Substitutions in a minibinder against an HTH hxlR-type domain-containing protein

The target is an HTH hxlR-type domain-containing protein: MGKIKETSTHFENKKMLADECSEVYAAGIIGGQWSLVICSWLTNGKMRFGELKKAIPNITERMLTMQLRKLEKHRILTRTVYAEVPPRVEYELTEIGYELKPIITQLEQWGERHKNLDIK

The starting binder is: PEPPATPDQRRLFREAKDDLTAFLRSGREVGDESEMLYDLAVGAYEEGPSAHKRKLLPVLQAYARRRAESQRRAAQ

Modelled complex:
């Protein structure tokens, strides 16, 4: 890990690092504030779009949809469409997605400790 | 009594309904982009007042029919 060669672009450098460093690869999937928060809520069970929107302050509908699609494409969650009246779409973590639960817990604990150091 | 729609609810409703309707009129194949439009419209349906639900339901049902047609073609 960490053997980064000189390359032609910043984008190409990030791709090469992800190929050689699993932490960078993982950050590319679940990195960013929205992906982790969505996964955190889903560890409590399946949720509908409106429920997630209410649960996550300040996320726009467009951003929530984009994040859910990203997580679905990476097989972190599944999307189930119930073609009934009324229509319903549900999101649920996959088995691999649920492996994130202890990771999210540790990240939350580390973040809380770091935040308290800064407040002092 | 049902409260009036908020400005955000009205904006989501208008955008979601118009975007999904435009997709249906375009004749484009269902896929990831159109499923995103569908999800936004379901969200608008869930969050909106009865008037919005009534207007969104036929568009959502029309999309579901298009999706079913597409799945039938892919399976053959």
């Amino acid at each position: 890990m960490g053997k980064i060669k000189e390359t032609s672009t910043h984008f190409e450098n990030k791709k090469m690092l992800a190929d050689e460093c699993s932490e960078v690869y993982a950050a590319g999937i679940i990195g960013g504030q929205w992906s982790l928060v969505i996964c955190s809520w889903l560890t409590n069970g399946k949720m509908r779009f409106g429920e997630l929107k209410k649960a996550i302050p300040n996320i726009t509908e467009r951003m929530l949809t984009m994040q859910l699609r990203k997580l679905e494409k990476h097989r972190i969650l599944t999307r189930t469409v119930y073609a009934e009246v009324p229509p319903r779409v549900e999101y649920e973590l996959t088995e691999i997605g649920y492996e994130l639960k202890p990771i999210i817990t540790q990240l939350e604990q580390w973040g809380e400790r770091h935040k308290n150091l800064d407040i002092k | 009594p049902e409260p009036p729609a908020t400005p955000d609810q009205r904006r989501l409703f208008r955008e979601a309904k118009d975007d999904l309707t435009a997709f249906l009129r375009s004749g484009r194949e269902v896929g990831d982009e159109s499923e995103m439009l569908y999800d936004l419209a379901v969200g608008a349906y869930e969050e909106g007042p009865s008037a919005h639900k009534r207007k969104l339901l036929p568009v959502l049902q029309a999309y579901a029919r298009r999706r079913a047609e597409s799945q039938r073609r892919a399976a053959q």

Every structure and binding outcome here comes from prediction, and none from measurement.

Q: Each step alters the template, meaning the best binder so far. Its Asp32 forms a salt bridge with target Lys73, and its Glu47 grazes target Gly50, Lys53 and Lys54. Is Asp32Glu with Glu47Asp, both in helix 2, positive, negative or null for affinity?

A: Null, by prediction, so the template stays. Glu32 keeps the bridge and rests against Lys73, while Asp47 makes no steady contact. Keeping both charges probably explains the tolerance.

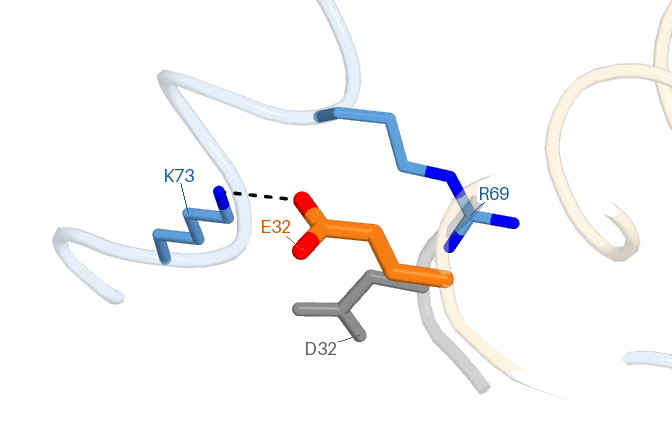
Asp32Glu beside target Arg69 and Lys73, with the old side chain gray, the new one orange and target residues blue. In every panel, a dashed line is a polar contact in that particular model; some don't hold up in repeat predictions, and the text doesn't count them.

Q: Binder Asp39 forms a salt bridge with target Arg79 and a hydrogen bond with target Tyr91. Gln61, in helix 3, brushes target Val85. Does Asp39Tyr with Gln61Ile make a weaker binder?

A: Yes, it is predicted to be far weaker. No reliable bound arrangement emerges, plausibly because a bulky, neutral ring cannot replace the small acid's polar links.

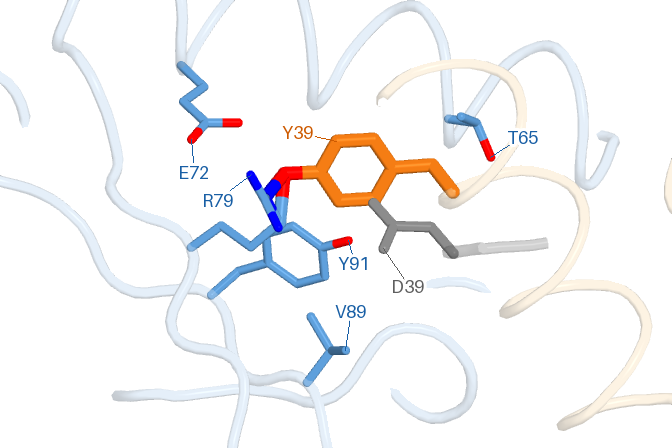
Asp39Tyr near target Arg79, Val89 and Tyr91.

Q: Binder Glu35 and Asp39, a helical turn apart, both pair with target Arg79. Would Glu35Tyr with Asp39Trp hurt binding?

A: Yes, it is predicted to hurt badly. The binder cannot be placed with confidence, probably because the arginine loses both acidic partners.

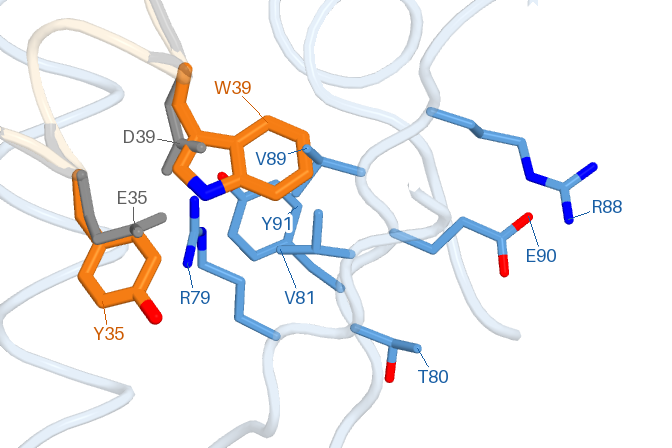
Glu35Tyr and Asp39Trp overlaid on the template's pose, near target Arg79, Val81 and Tyr91.

Q: Binder Tyr45 lies against the target loop at Pro86 and Pro87, and binder Gln61 skims neighboring Val85. How does Tyr45Ile with Gln61Met stack up against the template?

A: Roughly level in predicted binding, and it is not kept. Ile45 only grazes Pro86, and Met61 has no steady partner. Binder Tyr38 gains Pro87 as binder Leu57 shifts from Pro87 to Pro86, which may compensate.

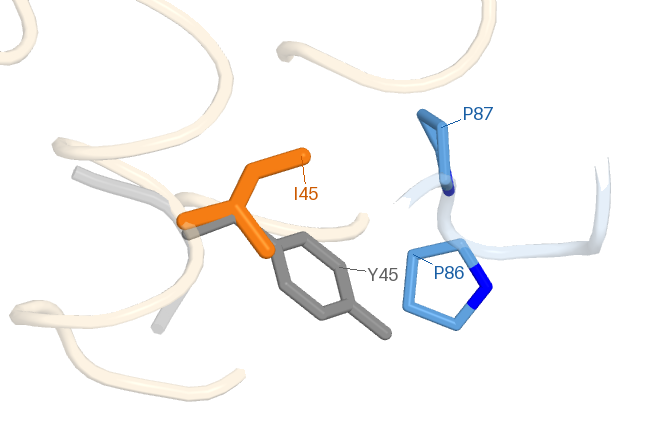
Tyr45Ile beside target Pro86 and Pro87.

Q: In binder helix 2, Glu33 has no steady contact and Gly43 just reaches target Phe49. Is Glu33Trp with Gly43Ile positive, negative or null for affinity?

A: Strongly negative in the prediction, with no dependable pose. One possibility is that glycine allows a close approach that isoleucine blocks.

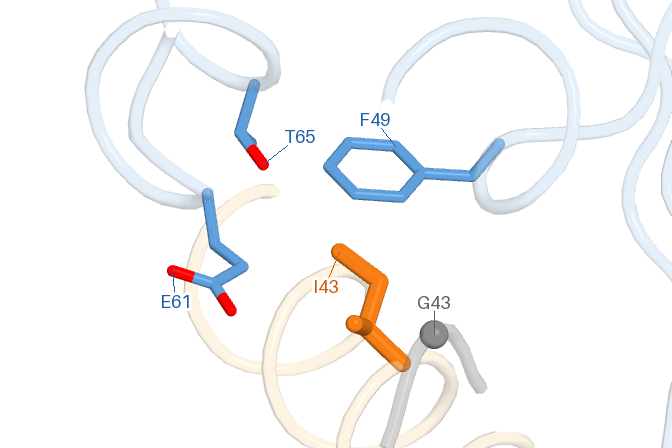
Gly43Ile near target Phe49, Glu61 and Thr65.

Q: Binder Glu47 lightly touches target Gly50, Lys53 and Lys54, while Ala64 in helix 3 lacks a steady partner. Does Glu47Asp with Ala64Leu make a weaker binder?

A: No, it is predicted to be stronger, and it becomes the template. Leu64 meets target Ala83, binder Glu35 adds a backbone hydrogen bond with target Arg79, and binder Leu40 reaches target Thr65. The added contacts may outweigh Asp47 sitting near the like charge of target Glu61, though neither substitution is tested alone.

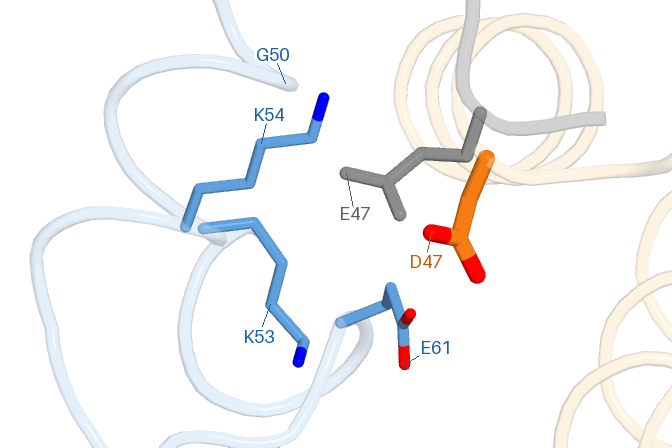
Glu47Asp near target Lys53, Lys54 and Glu61.

Q: Binder Glu35 holds target Arg79 through packing, a salt bridge and that hydrogen bond. Leu57, in helix 3, brushes target Val85 and Pro87. Would Glu35Leu with Leu57Ile hurt binding?

A: Yes, a large loss is predicted. No convincing complex forms, perhaps because leucine offers the arginine no countercharge.

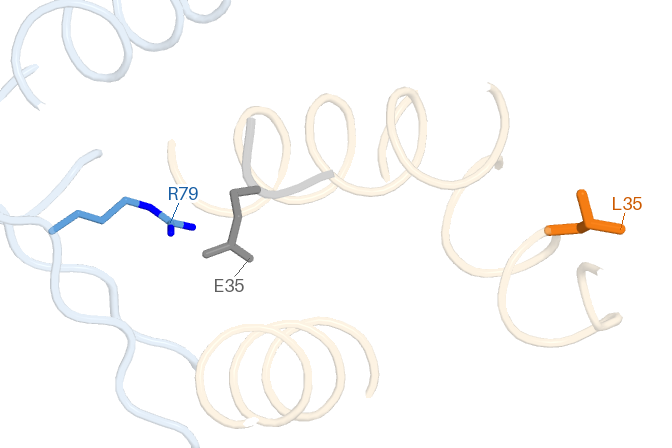
Glu35Leu overlaid on the template's pose, beside target Arg79.

Q: Binder Asp32 bridges to target Arg69 and Lys73, and binder Glu35 to target Arg79. How does Asp32Glu with Glu35Tyr compare with the template?

A: Far behind in predicted binding, with its placement uncertain. Glu32 is tolerated in the first step, so suspicion falls on the lost acid at position 35.

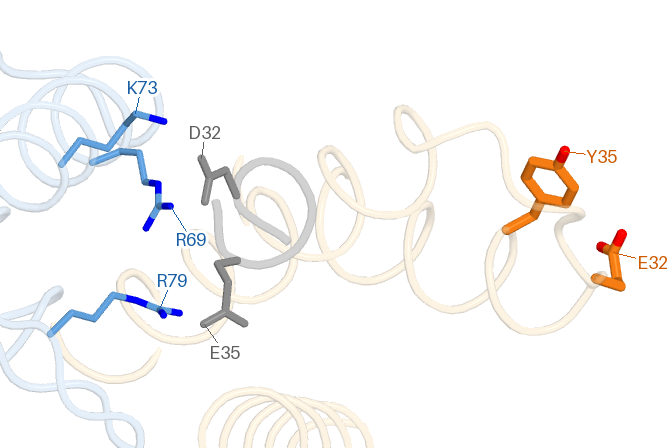
Asp32Glu and Glu35Tyr overlaid on the template's pose, near target Arg69, Lys73 and Arg79.

Q: Binder Tyr45 covers target Pro86 and Pro87, while binder Leu57 skims the same loop. Is Tyr45Leu with Leu57Val positive, negative or null for affinity?

A: Sharply negative, as modelled. No trustworthy pose appears. Shrinking both side chains may leave the loop too little to rest on.

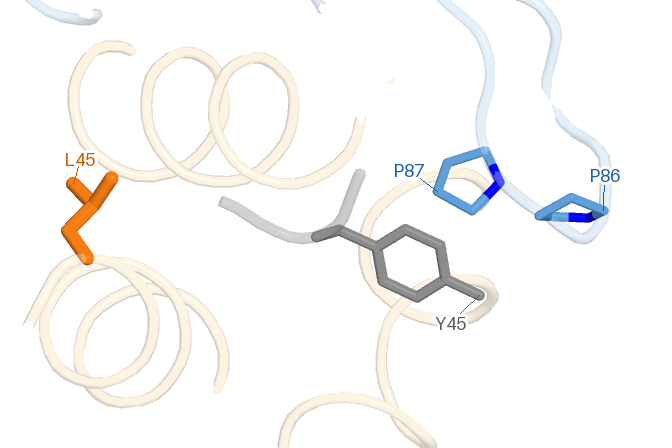
Tyr45Leu overlaid on the template's pose, beside target Pro86 and Pro87.

Q: Leu40, in binder helix 2, lies against a target helix at Glu61, Arg62 and Thr65. Does Leu40Ile make a weaker binder?

A: No, it is predicted to be far stronger, and it is carried forward. Ile40 trades Arg62 for target Phe49, and binder Val42 and Leu57 gain target Pro87, although binder Asp8 nears the like-charged Glu61. Branching closer to the backbone probably brings nonpolar surface against the phenyl ring and seats the helix better.

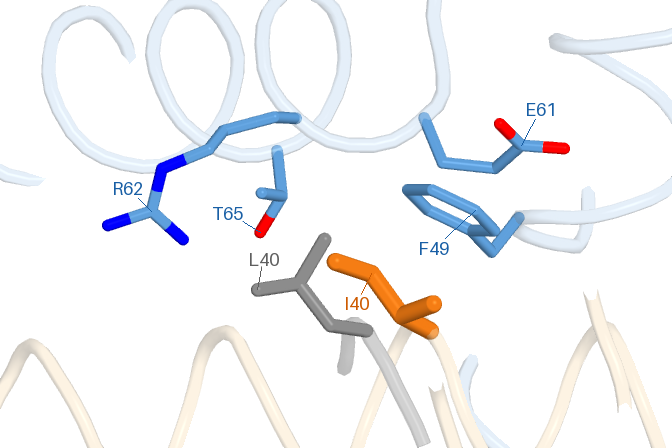
Leu40Ile among target Phe49, Glu61, Arg62 and Thr65.

Q: Binder Tyr45 still rests on target Pro86 and Pro87. Would Tyr45Met alone hurt binding?

A: Yes, it is expected to hurt greatly, and the binder finds no settled position. Since isoleucine is tolerated in an earlier setting, the prolines may need a less flexible partner than methionine, though not necessarily an aromatic one.

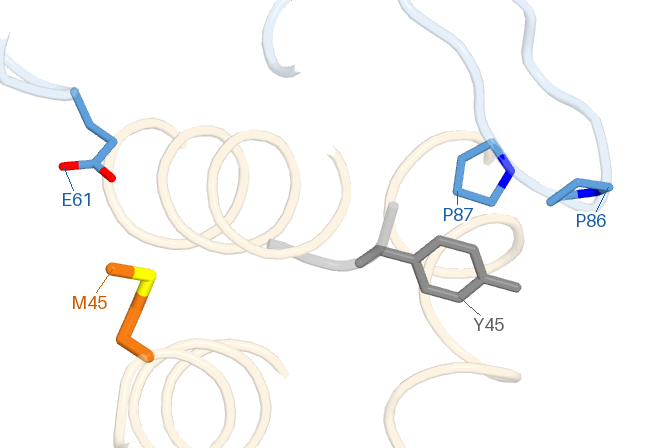
Tyr45Met overlaid on the template's pose, near target Glu61, Pro86 and Pro87.

Q: Pro1, at the binder's tip, has no lasting target contact. How does Pro1Met stack up against the template?

A: About level in predicted binding, so the template stands. Met1 makes no steady contact either, presumably lying too far away to matter.

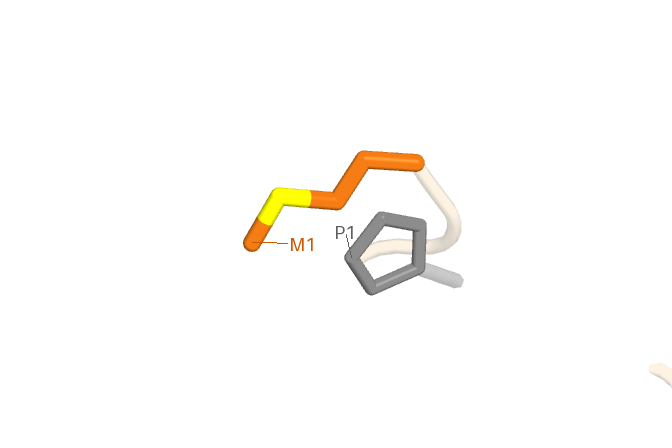
Pro1Met, with no target residue close enough to draw.

Q: Binder Val42 touches target Pro87 and Val89, and binder Tyr45 touches target Pro86 and Pro87. Is Val42Thr with Tyr45Arg positive, negative or null for affinity?

A: Heavily negative, by prediction, with no clear bound pose. A hydroxyl and a charge probably suit this nonpolar patch poorly.

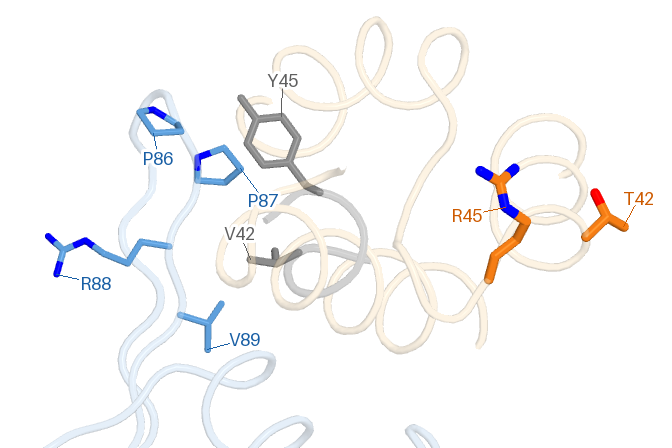
Val42Thr and Tyr45Arg overlaid on the template's pose, near target Pro86, Pro87 and Val89.

Q: Binder Met36 lies on target Thr65, Met66 and Arg69, and binder Ile40 on target Phe49, Glu61 and Thr65. Does Met36Gln with Ile40Tyr make a weaker binder?

A: Yes, much weaker in the prediction. Gln36 keeps only Arg69, and Tyr40 meets target Glu61 and Arg62. Binder Arg11 also loses its salt bridge to Glu61. New polar links elsewhere apparently cannot repay the lost nonpolar packing.

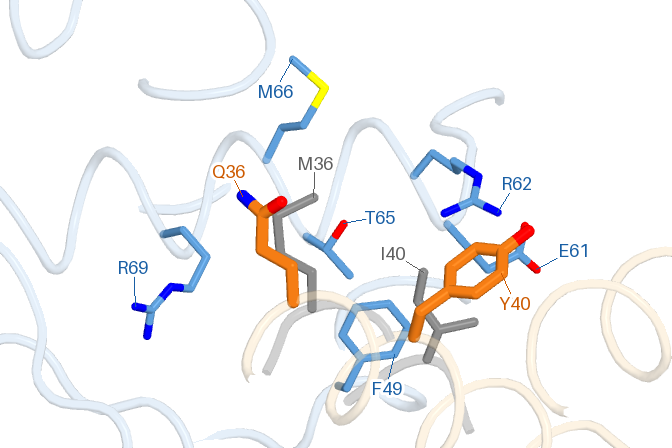
Met36Gln and Ile40Tyr near target Phe49, Glu61, Thr65, Met66 and Arg69.

Q: Thr6, in a binder loop, has no steady contact, and Tyr38 in helix 2 leans on target Val89. Would Thr6Ser with Tyr38Phe hurt binding?

A: No, it is predicted to help, and both substitutions join the template. Ser6 stays off the interface, while Phe38 contacts target Val81, Pro87 and Val89. Nearby packing shifts, with binder Leu57 gaining target Val85 and Pro86. Dropping the hydroxyl may suit this nonpolar surface, though the two changes are not separated.

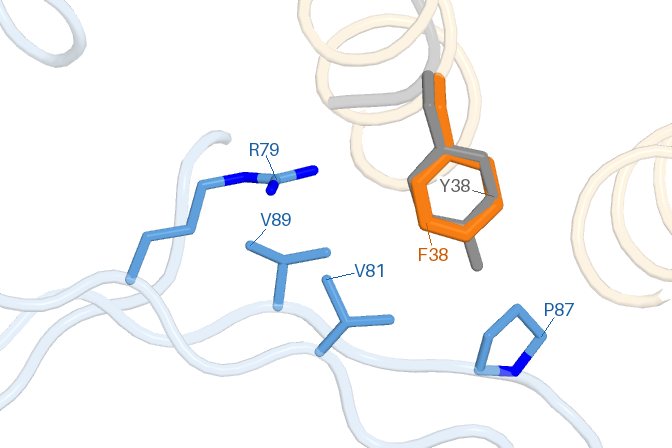
Tyr38Phe near target Val81, Pro87 and Val89.

Q: Binder Phe38 spans target Val81, Pro87 and Val89, and binder Val42 shares Pro87. How does Phe38Asn with Val42Leu compare with the template?

A: Far behind on computed binding. Asn38 merely brushes target Arg79 and Val89. Leu42 reaches both Pro87 and Val89, but seemingly cannot replace the ring's broad surface.

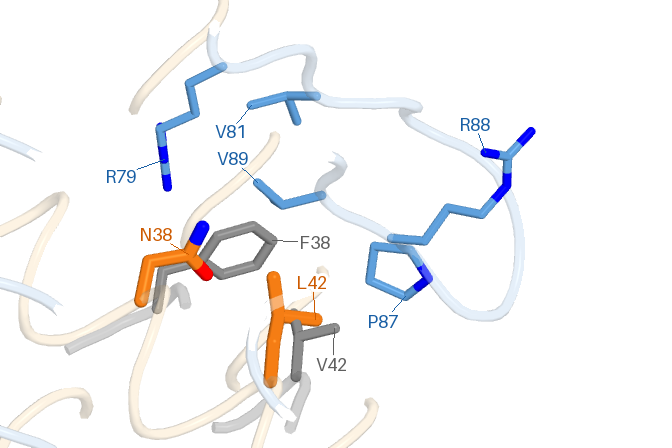
Phe38Asn and Val42Leu near target Arg79, Val81, Pro87 and Val89.

Q: Binder Glu35 pairs with target Arg79, and binder Leu57 rests on target Val85 and Pro86. Is Glu35Trp with Leu57Ser positive, negative or null for affinity?

A: Very negative, as predicted. Trp35 lies against target Arg69 and Arg79 without a salt bridge, and Ser57 lets go of the loop. Either loss could contribute.

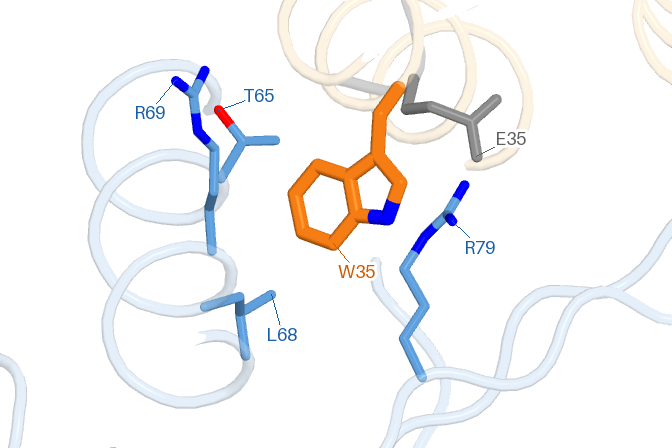
Glu35Trp near target Arg69 and Arg79.

Q: Binder Ile40 contacts target Phe49, Glu61 and Thr65, and binder Asp47 now bridges to target Lys54. Does Ile40Tyr with Asp47Glu make a weaker binder?

A: Yes, it is expected to be far weaker. Tyr40 again gives up Phe49 and Thr65 for target Arg62, and binder Arg11 again loses its bridge, suggesting that the ring fits poorly. Glu47 leaves Lys54 and sits near Glu61, where repulsion may add to the cost.

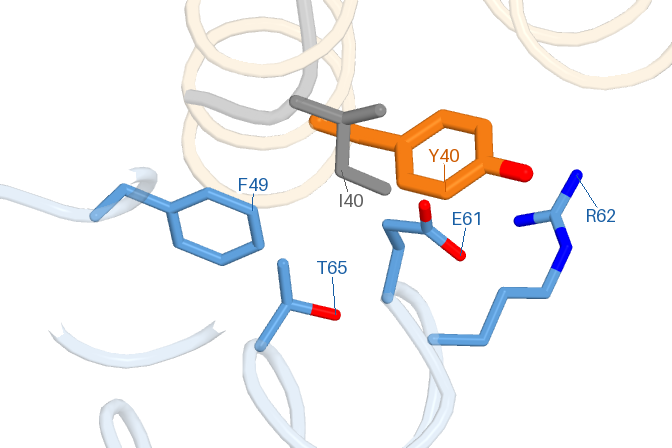
Ile40Tyr among target Phe49, Glu61, Arg62 and Thr65.

Q: Arg11, in binder helix 1, bridges to target Glu61, and binder Leu64 touches target Ala83 and Pro87. Would Arg11Tyr with Leu64Tyr hurt binding?

A: Yes, it is predicted to hurt severely. Tyr11 has no steady contact. Tyr64 keeps both partners and adds target Val81, but binder Asp39 and Val42 lose packing nearby. The missing salt bridge, crowding by the larger ring, or both may be responsible.

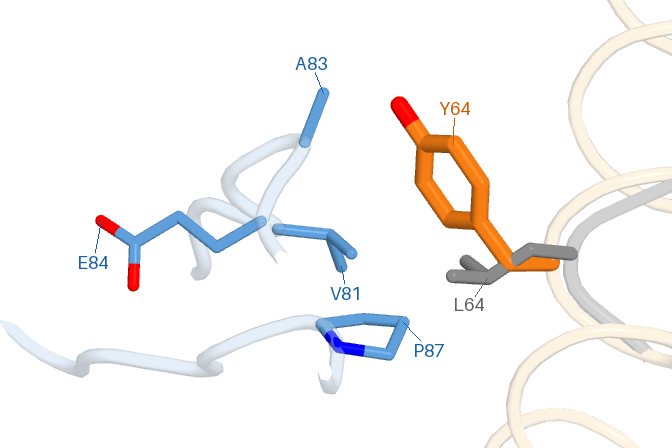
Leu64Tyr near target Val81, Ala83 and Pro87.

The best design overall carries Thr6Ser, Tyr38Phe, Leu40Ile, Glu47Asp and Ala64Leu, and is predicted to bind far better than the start: PEPPASPDQRRLFREAKDDLTAFLRSGREVGDESEMLFDIAVGAYEDGPSAHKRKLLPVLQAYLRRRAESQRRAAQ

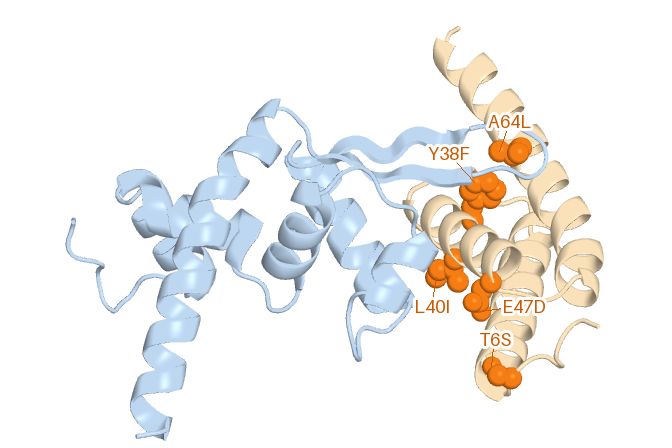
The final complex, with the target pale blue, the binder pale orange and side chains that differ from the start as orange spheres.

The predictions favor a binder whose helix 2 presents acids to the target's basic residues: Glu35 and Asp39 to Arg79, Asp32 to Arg69 and Lys73, Glu46 to Arg48, and Asp47 to Lys54. From helix 1, Arg11 supplies a positive partner for target Glu61.

They also favor closely fitted nonpolar side chains. Binder Met36 and Ile40 cover the target helix around Thr65, with isoleucine also reaching target Phe49 and clearly preferred to leucine. Binder Phe38, Val42 and Tyr45, backed by leucines 57, 60 and 64, cover the target stretch from Val81 to Val89.

They disfavor methionine at binder position 45. On the less certain evidence of paired substitutions, they also disfavor removing the acids at 35 and 39 or the arginine at 11, adding bulk at 40 or 43, and putting polar side chains at 36, 38, 42 or 57.